Fitting a minibinder to signal peptidase I

How can a small protein cover a surface where oily side chains lie beside charges of both signs? This site on signal peptidase I from Paenibacillus cremeus poses that problem, with leucines, arginines, an aspartate and histidines spread over helix, strand and loop. All structures and binding outcomes here come from computed models, not measurements.

Target sequence: MQINPIALKRLLSDRGYIHVPSHGISMAPLIRSGDICRFVPIEKLSDLRVGDIILFISNSGDLVGHRYIGTTTREGNVLYVCKGDFNRDSDPPIQADQIIGRMISIRGSKIEIHMSSFWMKIWGSMIVNIPVLSILIQYSIRVKRKLRAMMIHDNEISQ

Starting binder, 63 residues: SDEEALEFLKLPLEELYFEVQELKRRIENGEDTEEVRGKYERFKEYYQIFKKAIEKLEEKMKQ

The binder meets the site with two helices. Each variant is made from the template, the best design so far, and compared with it.

What happens on mutating serine 1 to arginine, leucine 11 to tryptophan and arginine 42 to lysine? Binder Ser1 grazes target Asp62, binder Leu11 rests on target His19 and Ile36, and binder Arg42 forms a salt bridge with target Asp14. The combination is predicted to be very damaging. No reliable bound arrangement emerges. Tryptophan may be too bulky here, but its effect cannot be separated from the others.

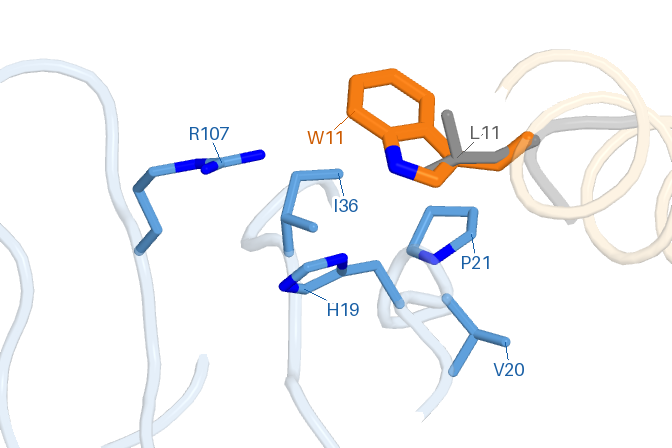
Leucine 11 to tryptophan, with the old side chain gray, the new one orange, and target residues including His19, Pro21 and Ile36 blue. Only one of the repeated predictions is pictured each time, with dashes for its possible hydrogen bonds; the discussion ignores those that don't recur across predictions.

What does tyrosine 46 to glutamine do? From the second helix, the tyrosine lies against target Arg10, Leu11 and Asp14, and hydrogen bonds to that aspartate. The predicted effect is strongly negative, and the binder can no longer be placed with confidence. Glutamine can also hydrogen bond, so the missing ingredient is probably the broad ring.

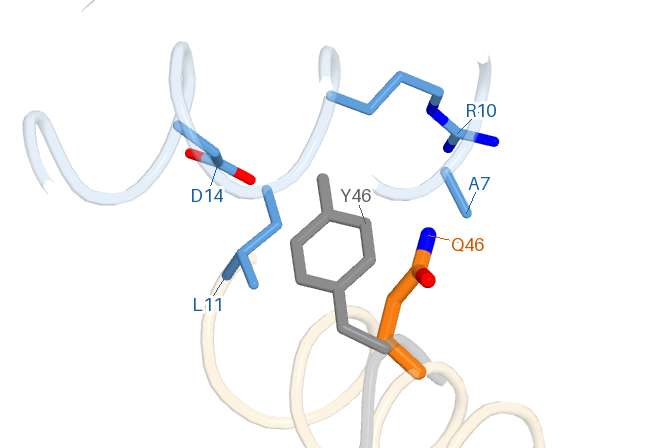
Tyrosine 46 to glutamine, overlaid on the template's pose beside target Arg10, Leu11 and Asp14.

How does glutamate 15 to leucine fare? This first-helix glutamate pairs with the charge of target Arg15 and hydrogen bonds to target His19. Its replacement is computed to be highly unfavorable, leaving the binding geometry uncertain. Leucine can make neither polar interaction, which likely explains the loss.

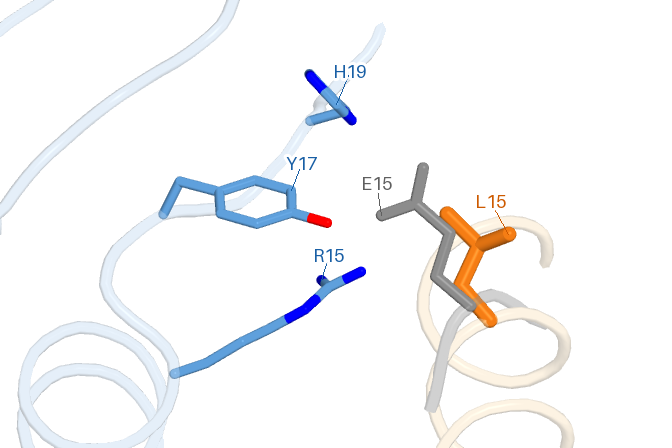
Glutamate 15 to leucine, overlaid on the template's pose near target Arg15, Tyr17 and His19.

What about phenylalanine 8 to tryptophan, arginine 42 to valine and tyrosine 46 to leucine? The phenylalanine touches target Val20 and Leu63, while the other two engage target Asp14. This variant is predicted to be severely damaging and yields no dependable complex. Removing both polar partners of the aspartate is a plausible cause, though the larger ring may contribute.

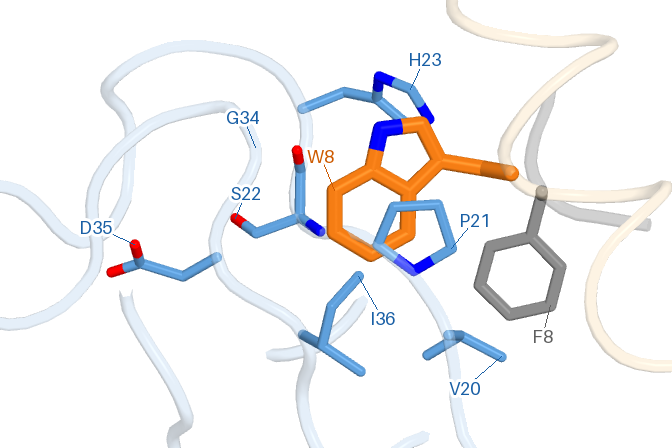
Phenylalanine 8 to tryptophan, overlaid on the template's pose near target Val20, Pro21 and His23.

What follows from arginine 42 to asparagine, tyrosine 46 to leucine and phenylalanine 50 to serine? These residues line one face of the second helix, with the phenylalanine covering target Ala7, Leu8 and Leu11. The predicted effect is large and negative, with no clear placement on the target. Shrinking all three presumably strips away too much of that face.

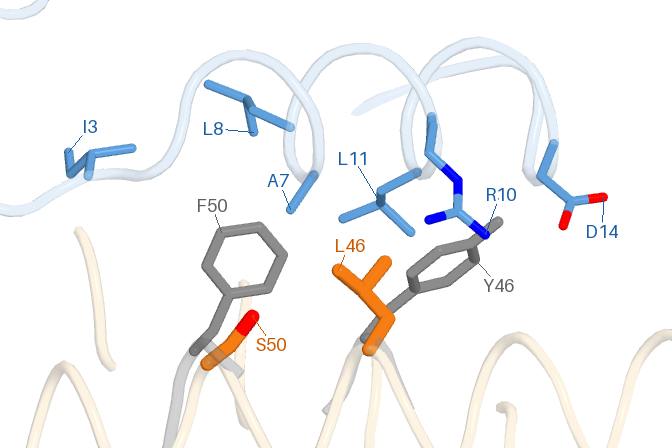
Tyrosine 46 to leucine and phenylalanine 50 to serine, overlaid on the template's pose along target Ala7, Leu8, Leu11 and Asp14.

How do glutamate 15 to aspartate, leucine 16 to tyrosine and arginine 42 to asparagine act together? On the target, the glutamate contacts Arg15 and His19, the leucine Leu11, and the arginine Asp14. The set is computed to be very unfavorable. Without a trustworthy pose, one can only suspect that the shorter side chains miss their partners or that tyrosine crowds the interface.

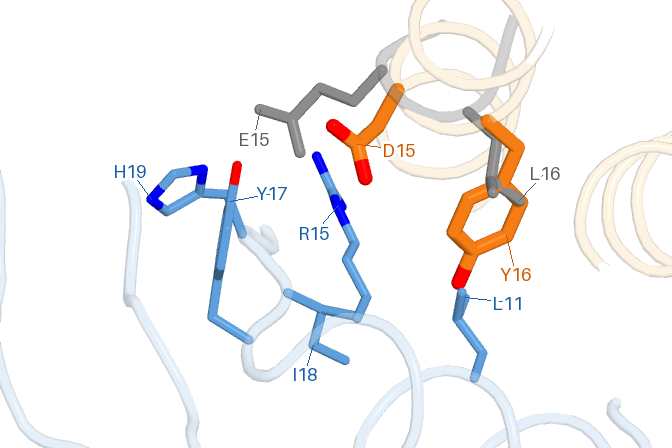
Glutamate 15 to aspartate and leucine 16 to tyrosine, overlaid on the template's pose near target Leu11, Arg15 and His19.

What comes of glutamate 19 to aspartate? The glutamate, on the first helix, leans on target Arg15 and forms a salt bridge with it. The mutation is predicted to be advantageous, and this variant becomes the template. Binder Asp19 keeps the salt bridge without the packing. Perhaps a shorter side chain gives up less freedom of movement to make the same charge pair.

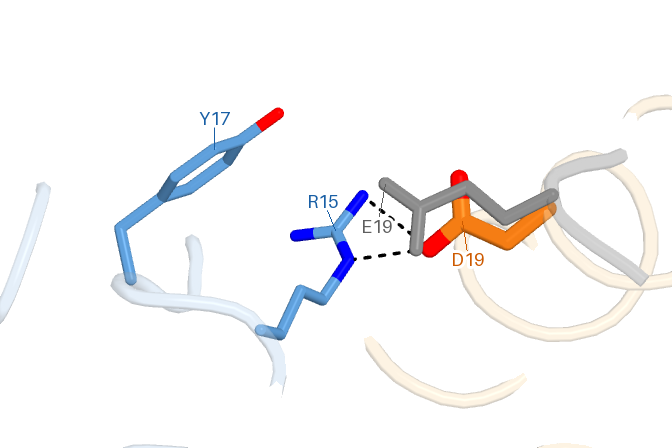
Glutamate 19 to aspartate, with target Arg15 and Tyr17.

What is the effect of glutamate 4 to alanine, proline 12 to glutamine and tyrosine 17 to phenylalanine? All lie in the first helix, where the proline brushes target His19 and the others make no lasting contact. The combination is computed to be strongly favorable, and all three mutations join the template. Binder Ala4 now touches target His23, binder Gln12 hydrogen bonds to the backbone of target His19, and binder Phe17 stays off the target. Binder Glu7 and Phe8 gain contact with target Pro21, while binder Glu7, Leu9 and Leu11 stop packing against target His23, Ile3 and Ile36, respectively. The new hydrogen bond may help, as may removing a proline from a helix, but no mutation can be credited alone.

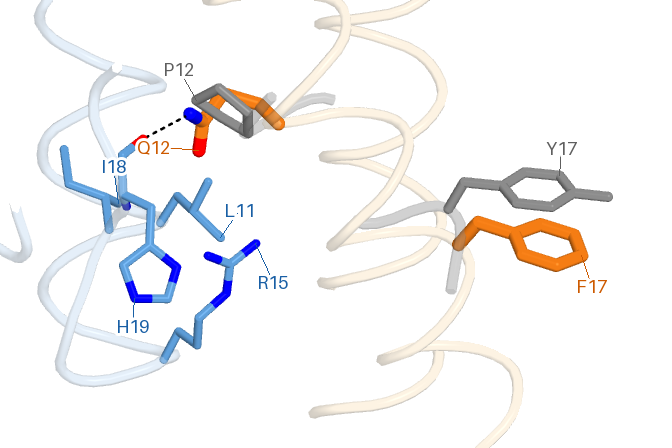
Proline 12 to glutamine and tyrosine 17 to phenylalanine, with target Leu11, Arg15, Ile18 and His19.

What does arginine 42 to glutamate bring? In the template, the arginine still pairs with target Asp14. The predicted effect is negative. Two acidic groups now sit close together, so attraction has probably turned into repulsion.

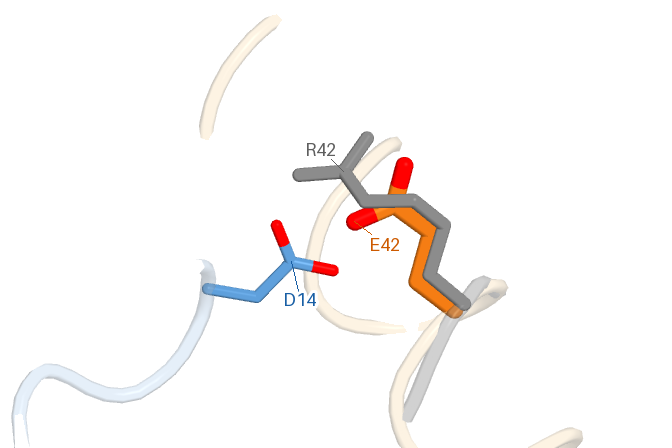
Arginine 42 to glutamate, with target Asp14.

How does the binder respond to phenylalanine 8 to tryptophan, leucine 11 to tyrosine and glutamate 45 to aspartate? The phenylalanine nestles among target Ile3, Leu8, Val20, Pro21 and Leu63, the leucine meets target His19 and Pro21, and the glutamate pairs with target Arg10. The variant is computed to be unfavorable. The tyrosine adds target Ile36, and binder Leu9 and Ala53 reach target Ile3, but binder Trp8 and Glu7 lose target Pro21 and the aspartate makes no salt bridge. Those losses seem to outweigh the added packing.

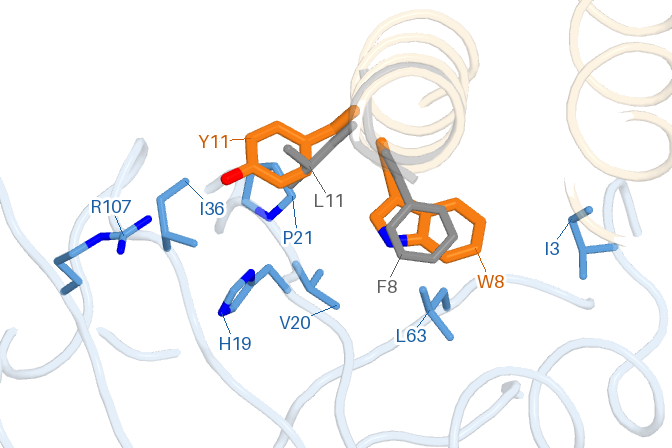
Phenylalanine 8 to tryptophan and leucine 11 to tyrosine, among target His19, Val20, Pro21, Ile36 and Leu63.

What about lysine 39 to arginine? This second-helix lysine only skims target Asp14. The mutation is predicted to be tolerated, with no real gain, and is not kept. Arginine makes a salt bridge to that aspartate and a hydrogen bond to its backbone, and binder Leu9 meets target Ile3. The aspartate already has binder Arg42 and Tyr46 as partners, so another may add little.

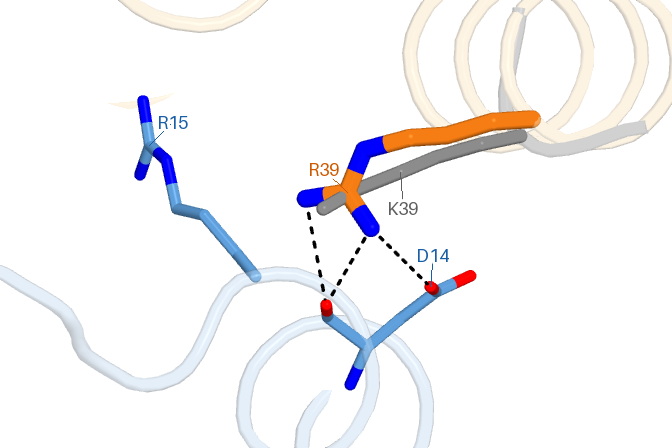
Lysine 39 to arginine, with target Asp14 and Arg15.

What results from phenylalanine 43 to leucine? The ring extends from the second helix across target Asp14 and Arg15. This swap is predicted to be very damaging. Leucine hardly reaches either residue, and binder Glu45 loses its salt bridge to target Arg10, although binder Lys39 and Arg42 make new contacts with target Asp14. Being oily is apparently insufficient without the ring's reach and flat face.

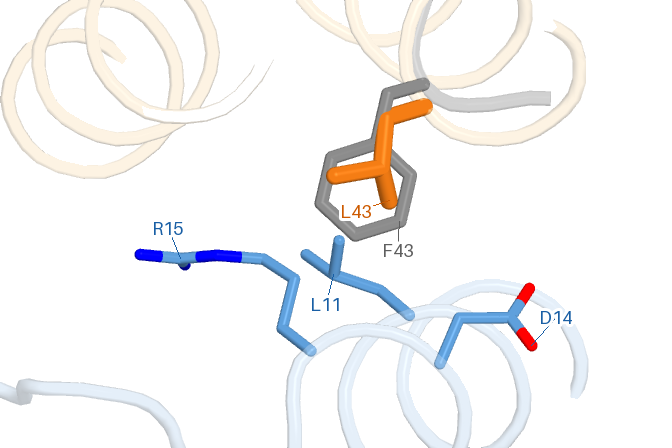
Phenylalanine 43 to leucine, with target Leu11, Asp14 and Arg15.

How do aspartate 2 to valine, phenylalanine 8 to valine and glutamate 15 to tryptophan fare? The aspartate grazes target Met1, the phenylalanine fills the nonpolar patch around target Val20, and the glutamate links target Arg15 and His19. Their joint predicted effect is negative. Binder Val8 loses target Leu8 and Val20, and binder Trp15 rests on target His19 without either polar bond. Binder Val2 brushes target Gln2, and binder Ala5 and Glu7 gain packing, which apparently fails to compensate.

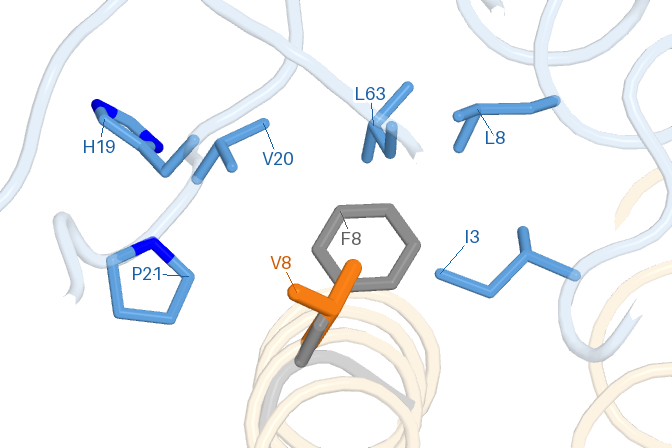
Phenylalanine 8 to valine, among target Ile3, Leu8, Val20, Pro21 and Leu63.

What does glutamate 34 to proline do? The glutamate belongs to the second helix and has no steady partner on the target. The mutation is computed to be neutral, so the template stands. Proline makes no contact either, and probably sits early enough in the helix to avoid disrupting it.

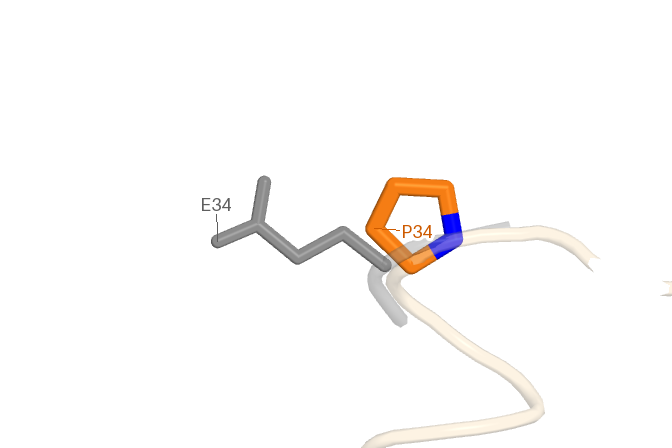
Glutamate 34 to proline, with no target residue near enough to draw.

What happens with serine 1 to leucine, arginine 42 to glutamate and tyrosine 46 to histidine? The serine is now clear of the target, while the arginine and tyrosine both hold target Asp14. The variant is predicted to be damaging. Binder Leu1 stays clear, and binder His46 keeps the hydrogen bond and its contacts with target Arg10 and Leu11, but no longer packs against the aspartate. Binder Leu16 also loses target Leu11. Binder Glu42 again faces a like charge, which was unfavorable by itself, so the histidine's share is unknown.

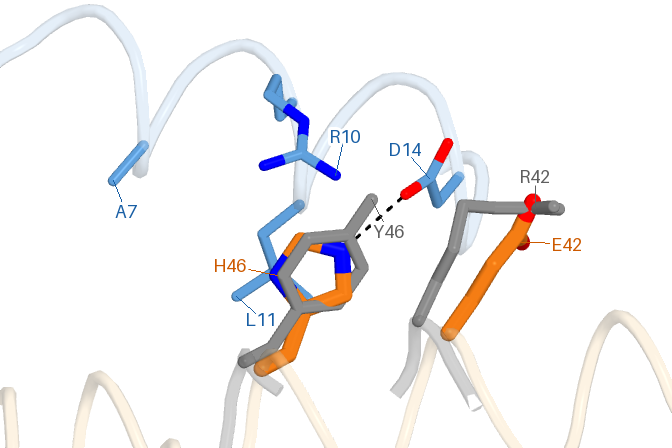
Tyrosine 46 to histidine and arginine 42 to glutamate, with target Ala7, Arg10, Leu11 and Asp14.

What follows from phenylalanine 18 to aspartate? This first-helix ring makes no lasting contact with the target. The predicted effect is negligible, and the mutation is left behind. Binder Leu57 picks up target Gln2, but the aspartate stays outside the interface, which may be why so different a side chain matters little.

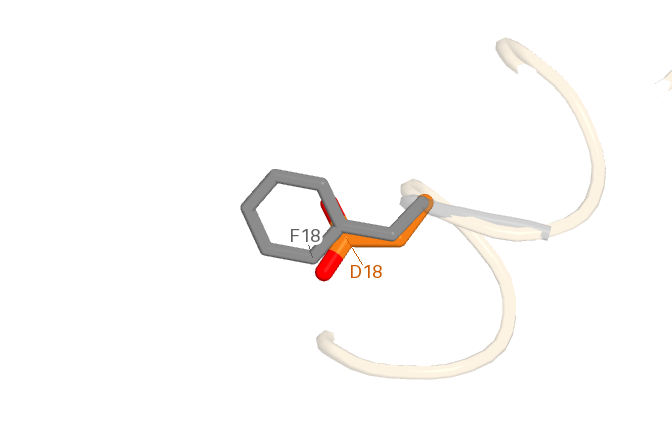
Phenylalanine 18 to aspartate, with no target residue in drawing range.

And phenylalanine 43 to aspartate? Here the ring covers target Asp14 and Arg15. The change is computed to be highly unfavorable. Aspartate finds no steady partner, and binder Leu16 and Glu45 lose target Leu11 and Arg10, respectively. New contacts arise with target Ile18 and the backbone of target Arg10, but do not appear to offset this. As with leucine, losing the ring is the likely cause, possibly compounded by placing an acid near target Asp14.

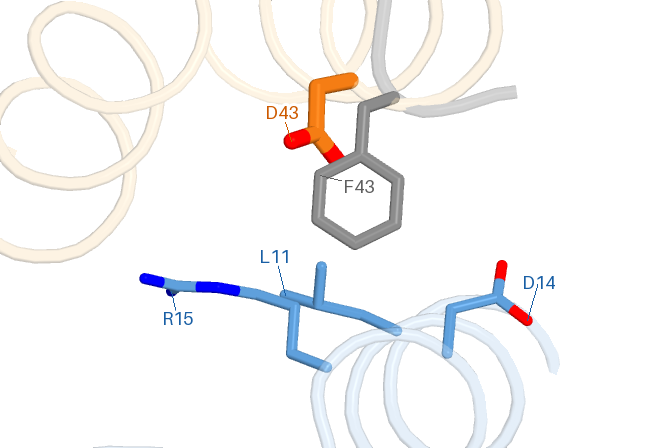
Phenylalanine 43 to aspartate, with target Leu11, Asp14 and Arg15.

What comes of arginine 25 to alanine? The arginine lies on the first helix without a regular target contact. The mutation is predicted to be tolerated but brings no advantage, and the template is unchanged. Alanine is likewise out of contact, suggesting that the interface does not depend on this side chain.

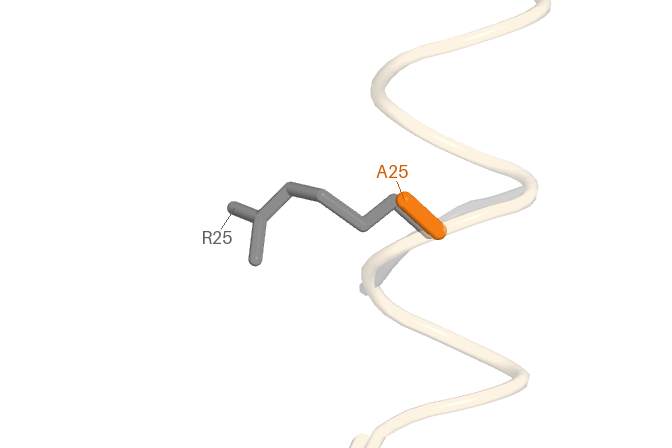
Arginine 25 to alanine, with no target residue close enough to show.

Which design comes out best? It carries glutamate 4 to alanine, proline 12 to glutamine, tyrosine 17 to phenylalanine and glutamate 19 to aspartate. Together these are predicted to be strongly advantageous over the start, and the interface is modeled with confidence.

Final sequence: SDEAALEFLKLQLEELFFDVQELKRRIENGEDTEEVRGKYERFKEYYQIFKKAIEKLEEKMKQ

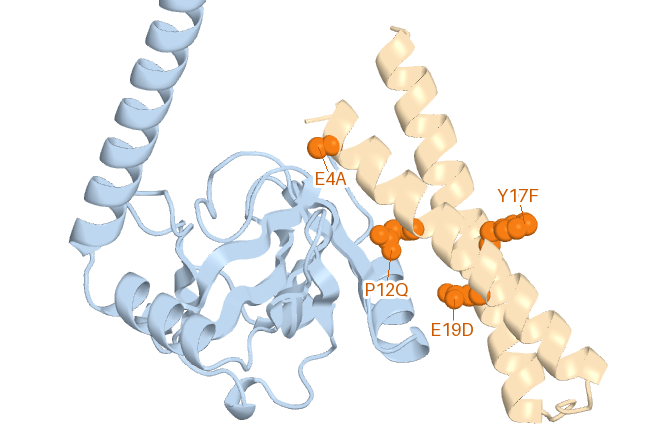
The whole final complex, with the target pale blue, the binder pale orange and the side chains that differ from the start as orange spheres.

So what does this target want from a binder? On the second helix, the predictions favor aromatic rings: Phe43 across target Asp14 and Arg15, and Tyr46 against target Arg10 and Leu11 with a hydrogen bond to target Asp14. They also favor matched charges, with binder Arg42 facing target Asp14, binder Glu15 linking target Arg15 and His19, and a short acid at binder position 19 for target Arg15. Evidence from combined mutations, and thus less certain, supports binder Phe8 in the nonpolar patch, binder Leu16 and Phe50 over target Leu11, binder Glu45 at target Arg10, a small binder Ala4 at target His23, and binder Gln12 bonding to the strand backbone.

The predictions argue against giving up the rings at binder positions 43 and 46, making position 15 nonpolar, or putting an acid beside target Asp14. Both variants with tryptophan at binder position 8 also fall behind, though neither isolates it. An extra partner for target Asp14 and single mutations away from the interface bring no predicted gain in binding.